Engineer: What chemical problem does this site pose for a binder?

Analyst: It is a mixed surface. Helices, strands and loops all contribute, and charged side chains sit close to histidines, small residues and a few greasy ones. A binder has to cover the greasy spots without leaving the charges and polar groups unanswered. The binder here is an antibody Fv, with a heavy chain (HC) and a light chain (LC).

Engineer: Here are the starting sequences, numbered sequentially along each chain rather than by an antibody scheme.
Target, a YciI family protein from Runella: MLYVIHAYDYTDAEALERRMTARPHHLEGAKTLKENGNFVMGGALLDPEGKMIGSMMVVDFDTEDQMNQWLHNDPYVTGKVWERIDAKPFRKADV
Starting binder, HC then LC: VH: EVQLVESGGGLVQPGGSLRLSCAASGFTLSNYPMSWVRQAPGKGLEWVSVILFFGITHYADSVKGRFTISRHNSKNTLYLQMNSLRAEDTAVYYCARKLISSIVWGQGTTVTVSS VL: DIVMTQSPSFLSASVGDRVTITCRASQGVNRFHLAWYQQKPGKAPKLLIYAATNLKSGVPSRFSGSGSGTEFTLTISSLQPEDFATYYCQQEDKQFRSTFGQGTKLEIK

Analyst: No measured affinities stand behind what follows; the structures and the outcomes alike are computed predictions.

Engineer: The first mutant has two edits: lysine in place of HC Tyr32, which packs against target Asn73, and valine in place of LC Glu92, which packs on target Lys80 and forms a salt bridge with it. Could they strengthen binding?

Analyst: No, they likely reduce it, and by a wide margin, so the starting design remains the parent. Neither new side chain settles into a reliable modelled position. Valine has no charge with which to answer Lys80, which may explain part of the loss, but the two edits can't be separated here.

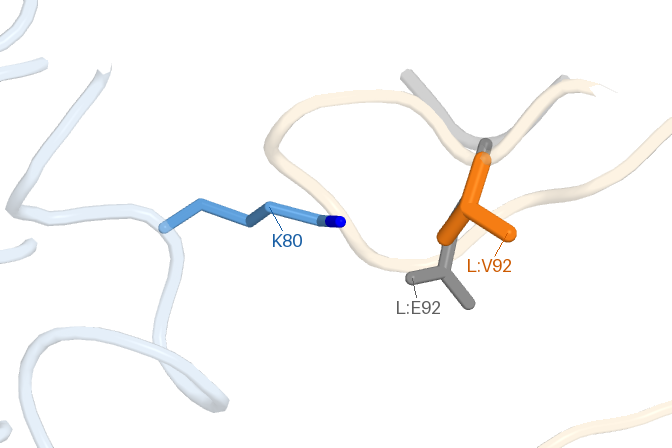
Close-up of valine in place of LC Glu92, laid onto the earlier design's pose, with the old side chain in gray, the new one in orange and target Lys80 in blue. Here and below, any dashes link polar atoms that lie close in one sampled model; the text counts only contacts that most of the models share.

Engineer: Next, leucine in place of HC Asn31, which only grazes target Asn73, together with tryptophan in place of LC Phe32, which lightly touches target Glu83 and Ile85. Would you expect this pair to loosen the binder's hold?

Analyst: Yes, the hold is predicted to loosen, and the parent stays. The model places neither new residue with confidence. Since both old residues make only light contact, the contacts don't explain the loss.

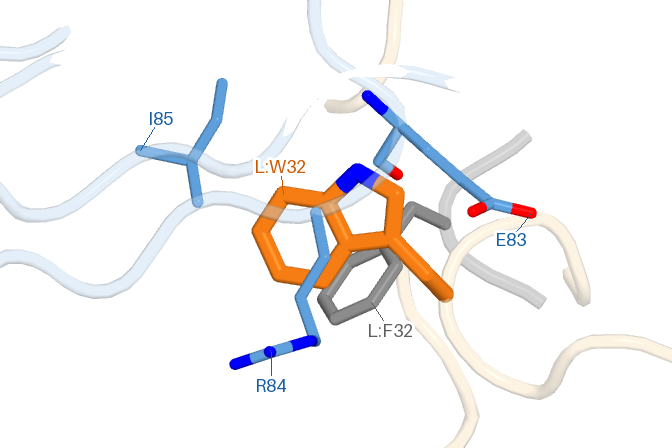
Close-up of tryptophan in place of LC Phe32, with target Glu83, Arg84 and Ile85 drawn.

Engineer: Now two neighbors in the second HC loop: isoleucine in place of Leu52, which lightly touches target Thr78, and methionine in place of Phe53, which packs on target His25, Pro75 and Thr78. Is this a gain-of-affinity mutant?

Analyst: No, predicted affinity drops, and the parent stays. The binder shifts on the target. Ile52 now packs on Lys80 and Met53 on Gly79, while HC Leu99 loses Asn73 and LC Asn30 loses its hydrogen bond to Tyr10. Losing the flat aromatic ring of Phe53 is a plausible cause, though Leu52 changes too.

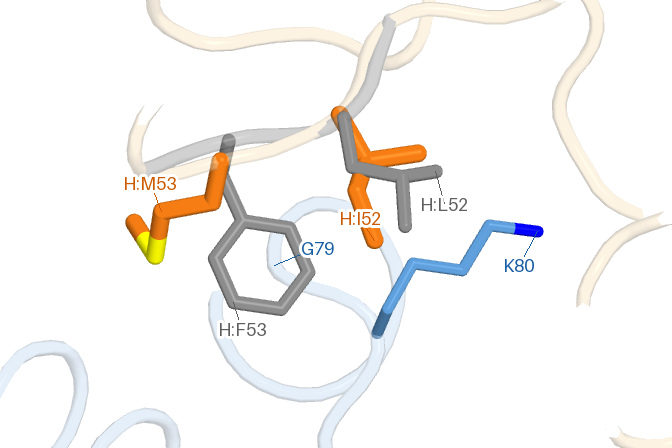
Close-up of methionine in place of HC Phe53 and isoleucine in place of HC Leu52, the old binder laid onto the new pose, with target Gly79 and Lys80 drawn.

Engineer: The next mutant puts asparagine in place of HC Pro33, which packs on target Thr78, and serine in place of HC Phe54, which packs on target Thr21, Ala22 and His25. Is it a worse binder than the parent?

Analyst: No, it is predicted to bind better, and it becomes the new parent. The side chain of Asn33 hydrogen-bonds to the backbone of Thr78, whereas Ser54 only brushes Thr21 and His25. LC His33 gives up its packing on Lys80. The new hydrogen bond probably helps, since proline's side chain can't form one, but the share owed to Ser54 is unknown.

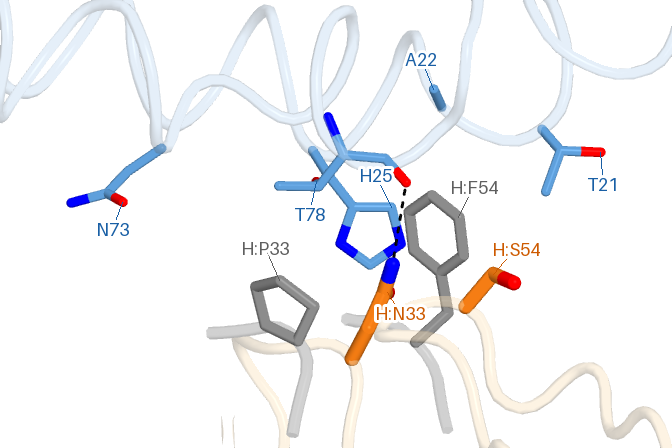
Close-up of serine in place of HC Phe54 and asparagine in place of HC Pro33, with target Thr21, Ala22, His25, Asn73 and Thr78 drawn.

Engineer: In this parent, HC Phe53 packs on target Ala22, His25, Pro75, Thr78 and Gly79. Categorise threonine in place of Phe53: affinity-enhancing, affinity-reducing or affinity-neutral?

Analyst: Affinity-reducing, by prediction, and strongly so. The parent is unchanged. Threonine finds no dependable position in the model. It is much smaller than phenylalanine and has no ring, so it probably can't cover the same surface. This is a lone edit, so the loss belongs to position 53 itself.

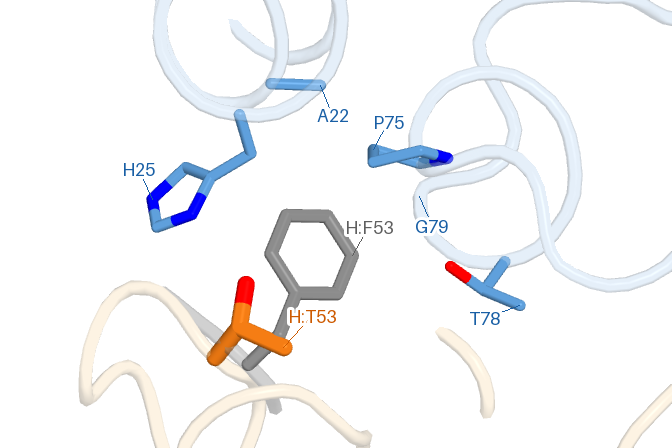
Close-up of threonine in place of HC Phe53, laid onto the earlier design's pose, with target Ala22, His25, Pro75, Thr78 and Gly79 drawn.

Engineer: HC Ile100 packs on target His72 and Val77. How does valine in place of Ile100 alter the way the binder recognises the target?

Analyst: Recognition is predicted to improve, and this mutant becomes the parent. Val100 still packs on His72 but no longer on Val77. A gain alongside a lost contact isn't something the contacts explain; they show only that the slightly smaller side chain is tolerated.

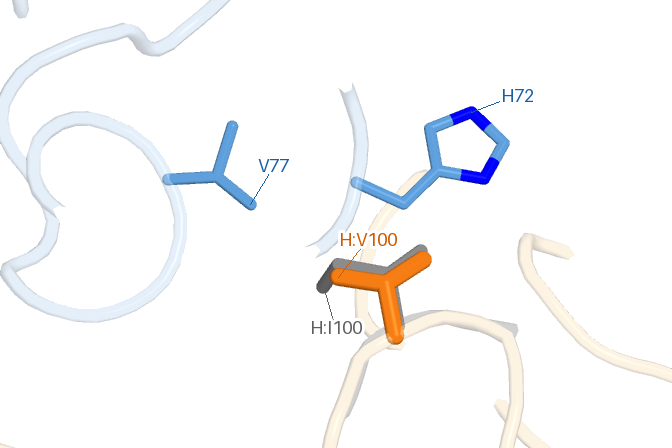
Close-up of valine in place of HC Ile100, with target His72 and Val77 drawn.

Engineer: Moving to the third LC loop, glutamine replaces both Asp93, which just reaches target Lys80, and Phe96, which packs on target Arg18, Gly79 and Lys80. Could these two edits boost binding?

Analyst: No, they likely weaken it severely, and the parent stays. Neither glutamine has a trustworthy modelled position. Swapping the aromatic Phe96 for a polar, flexible chain is the likelier source of the damage, given how little Asp93 touches, but the mutant doesn't isolate it.

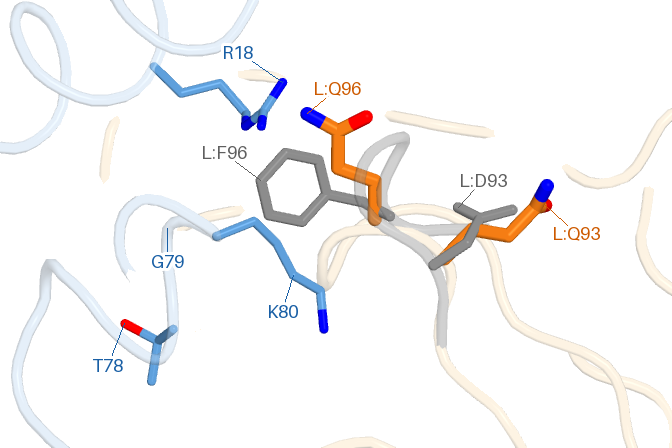
Close-up of glutamine in place of LC Phe96 and LC Asp93, laid onto the earlier design's pose, with target Arg18, Thr78, Gly79 and Lys80 drawn.

Engineer: LC Lys94 packs on target Tyr10, Asp12 and Arg18. Would you expect glutamate in place of Lys94 to loosen the hold?

Analyst: Yes, it is expected to loosen greatly, so the parent stands. The model gives Glu94 no firm position. The edit reverses the charge, and a negative side chain near Asp12 would probably be repelled.

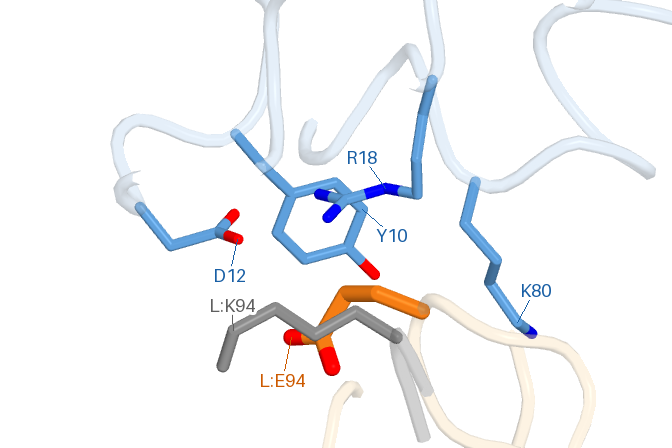
Close-up of glutamate in place of LC Lys94, laid onto the earlier design's pose, with target Tyr10, Asp12, Arg18 and Lys80 drawn.

Engineer: The next mutant combines tyrosine in place of HC Leu99, which packs on target Asn73, with phenylalanine in place of LC Tyr50, which packs on target His72. Is this a gain-of-affinity pair?

Analyst: No, predicted affinity falls sharply, and the parent is kept. Yet both new residues hold the old contacts, Tyr99 on Asn73 and Phe50 on His72. HC Val100 and Ser101 even gain hydrogen bonds to Asn73, while Ser101 loses its packing on His72 and LC Phe32 its packing on Val77. The contacts don't account for so large a loss.

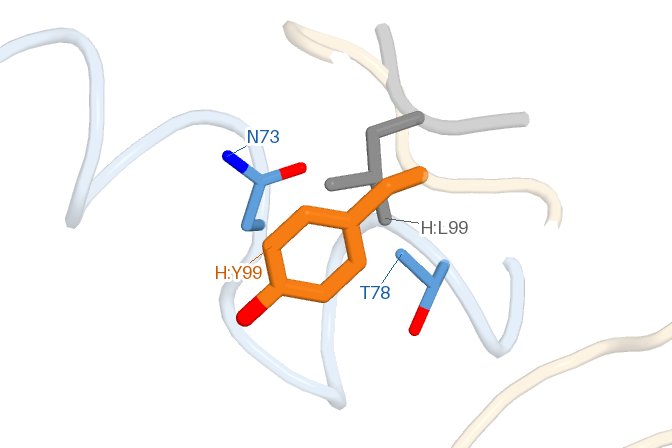
Close-up of tyrosine in place of HC Leu99, with target Asn73 and Thr78 drawn.

Engineer: Phenylalanine in place of LC Tyr50 returns, this time with tryptophan in place of LC Asn54, which has no steady contact with the target. Is this mutant a worse binder than the parent?

Analyst: Yes, it is predicted to bind worse, and the parent stays. Phe50 again packs on His72, and Trp54 adds packing on Asn68. The extra contact evidently doesn't pay off in the prediction. The edit at 50 removes a hydroxyl, which may matter, but it has not been tried alone.

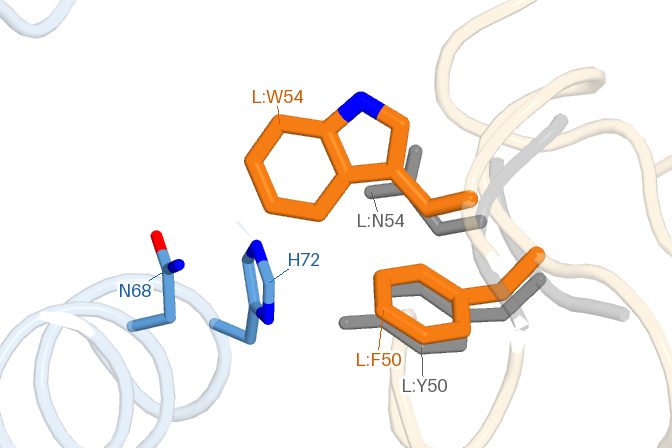
Close-up of phenylalanine in place of LC Tyr50 and tryptophan in place of LC Asn54, with target Asn68 and His72 drawn.

Engineer: Categorise this pair: arginine in place of LC Asn30, which hydrogen-bonds to target Tyr10 and to the backbone of target Glu83, and tyrosine in place of LC Phe96, which packs on target Arg18, Gly79 and Lys80.

Analyst: Affinity-reducing, with a large predicted loss; the parent holds. Neither new side chain is placed with confidence. Arginine is much bulkier than asparagine and may not fit where Asn30 makes its hydrogen bonds, but tyrosine's added hydroxyl could also contribute.

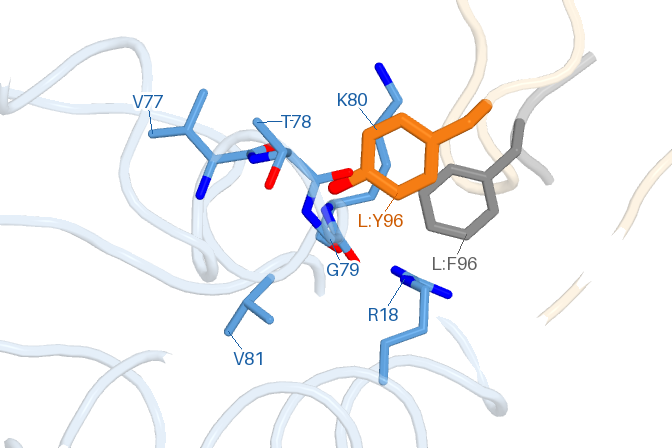
Close-up of tyrosine in place of LC Phe96, laid onto the earlier design's pose, with target Arg18, Val77, Thr78, Gly79, Lys80 and Val81 drawn.

Engineer: Back in HC, proline replaces Asn33, whose side chain hydrogen-bonds to the backbone of target Thr78, and leucine replaces Ser54, which lightly touches target Thr21 and His25. How does this alter recognition?

Analyst: It is predicted to worsen, and the parent stays. The binder adopts a different pose. Pro33 has no steady contact, while Leu54 packs on Met67, Asn68, Leu71, His72 and Ala87, and its backbone hydrogen-bonds to Asn68 and His72. Losing the Asn33 hydrogen bond probably costs something, though the changed pose blurs the comparison.

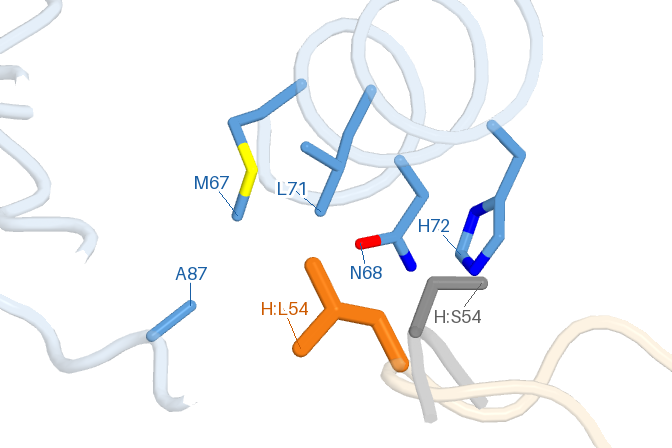
Close-up of leucine in place of HC Ser54, the old binder laid onto the new pose, with target Met67, Asn68, Leu71, His72 and Ala87 drawn.

Engineer: Now valine in place of HC Phe53, which packs on target Ala22, His25, Pro75, Thr78 and Gly79, and isoleucine in place of HC Leu99, which packs on target Asn73. Could this pair boost binding?

Analyst: No, it likely cuts binding heavily, and the parent remains. Val53 keeps only His25. Ile99 packs on both His72 and Asn73, and HC Tyr32 picks up Asn73. Valine is probably too small to replace the phenylalanine, though Ile99 may share the blame.

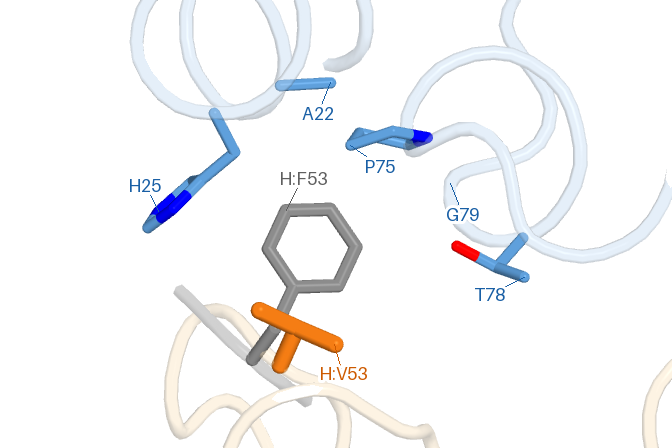
Close-up of valine in place of HC Phe53, with target Ala22, His25, Pro75, Thr78 and Gly79 drawn.

Engineer: Two residues in the third HC loop have no steady contact with the target: Lys98, replaced by leucine, and Ile103, replaced by serine. Would you expect these edits to loosen the hold?

Analyst: No, they are predicted to tighten it, and this mutant is the new parent. Leu98 and Ser103 don't touch the target either. Around them, Val100 moves its packing from His72 to Asn73, Ser101 trades His72 for packing on Gln69 and a hydrogen bond to Asn73, and Leu99 lets go of Asn73. The effect is presumably indirect, through the loop, and the contacts don't show which edit matters.

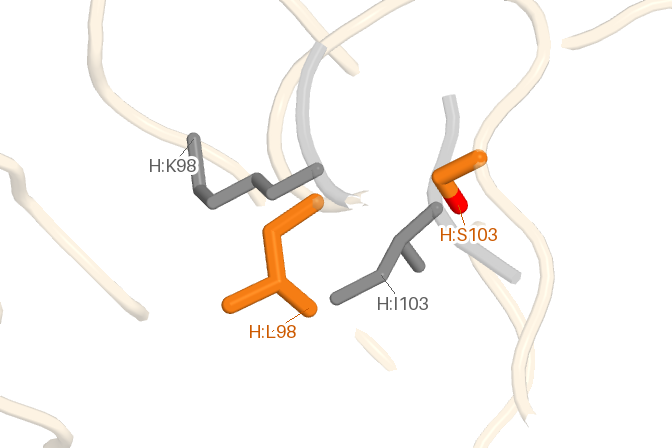
Close-up of leucine in place of HC Lys98 and serine in place of HC Ile103, with no target residue close enough to be drawn.

Engineer: LC Ser57 lightly touches target Gln69. Is histidine in place of Ser57 a gain-of-affinity substitution?

Analyst: No, predicted affinity is about the same, and the parent is retained. His57 touches Gln69 just as lightly, which fits a position at the margin of the interface.

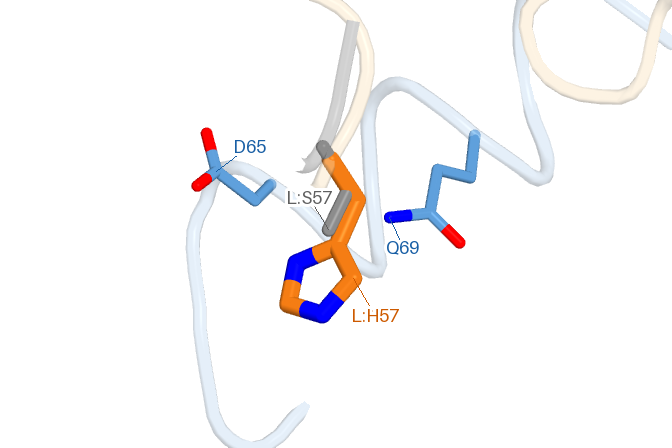
Close-up of histidine in place of LC Ser57, with target Asp65 and Gln69 drawn.

Engineer: The next mutant has tyrosine in place of LC His33, which packs on target Val77 and Lys80, and asparagine in place of LC Tyr50, which packs on target His72. Does it bind worse than the parent?

Analyst: Yes, predicted binding is worse, and the parent stays. Tyr33 packs on Tyr10, Val77 and Lys80 and hydrogen-bonds to the backbone of Val77 and Trp82; Asn50 hydrogen-bonds to His72. Against that, HC Ser101 loses both Gln69 and its hydrogen bond to Asn73, and LC Ala51 loses His72. Asparagine has no ring to pack on His72, a possible factor, but the edits aren't separated.

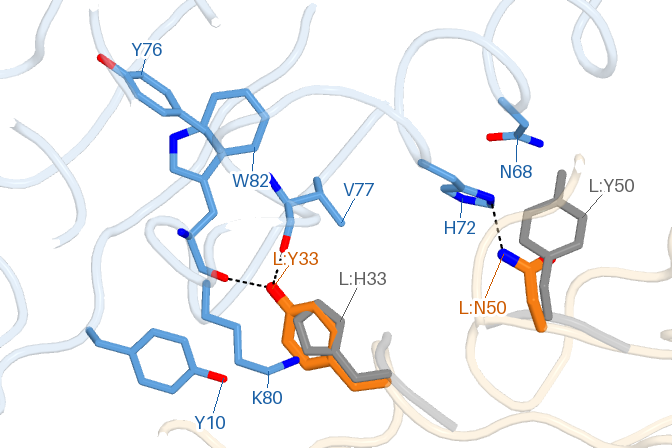
Close-up of tyrosine in place of LC His33 and asparagine in place of LC Tyr50, with target Tyr10, Asn68, His72, Tyr76, Val77, Lys80 and Trp82 drawn.

Engineer: LC Glu92 still packs on target Lys80 and forms a salt bridge with it. Categorise tryptophan in place of Glu92.

Analyst: Affinity-reducing, with a large predicted drop, so the parent stands. Trp92 has no reliable modelled position. Tryptophan is bulky and uncharged, so it probably can't replace the salt bridge. With only one edit made, the loss belongs to this position.

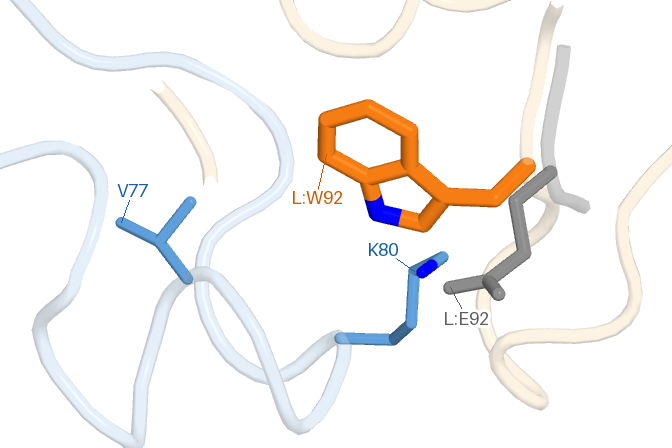
Close-up of tryptophan in place of LC Glu92, laid onto the earlier design's pose, with target Val77 and Lys80 drawn.

Engineer: Which design is the overall best?

Analyst: The parent that carries HC Asn33, Ser54, Leu98, Val100 and Ser103, with LC as it began. It is predicted to bind far better than the starting design.
Best design, HC then LC: VH: EVQLVESGGGLVQPGGSLRLSCAASGFTLSNYNMSWVRQAPGKGLEWVSVILFSGITHYADSVKGRFTISRHNSKNTLYLQMNSLRAEDTAVYYCARLLVSSSVWGQGTTVTVSS VL: DIVMTQSPSFLSASVGDRVTITCRASQGVNRFHLAWYQQKPGKAPKLLIYAATNLKSGVPSRFSGSGSGTEFTLTISSLQPEDFATYYCQQEDKQFRSTFGQGTKLEIK

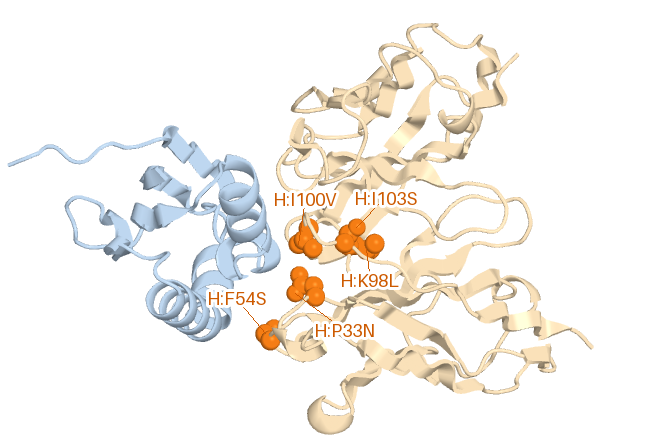
The whole final complex, target in pale blue and binder in pale orange, with the side chains that differ from the start shown as orange spheres.

Engineer: So what does this target want from a binder?

Analyst: The predictions favor a large aromatic at HC 53, over Ala22, His25, Pro75, Thr78 and Gly79. Threonine alone fails badly there, and methionine and valine fail in company. They favor a negative charge at LC 92 to pair with Lys80, and a positive one at LC 94, near Tyr10 and Asp12; glutamate there is strongly disfavored.

Other positions carry more doubt, because their edits came in pairs. Phenylalanine looks best kept at LC 96, and asparagine at LC 30, where it hydrogen-bonds to Tyr10 and the backbone of Glu83. Tyrosine at LC 50, against His72, also looks worth keeping. At HC 33, asparagine can reach the backbone of Thr78, and it appears in the better design of both comparisons, each time alongside serine at 54.

In the third HC loop, valine suits position 100, and residues that never touch the target can still matter, as the paired edits at 98 and 103 suggest. What to avoid is trimming the aromatic at HC 53, removing or reversing the key LC charges, and assuming that more contacts mean tighter binding: several mutants gain contacts and are still predicted to bind worse.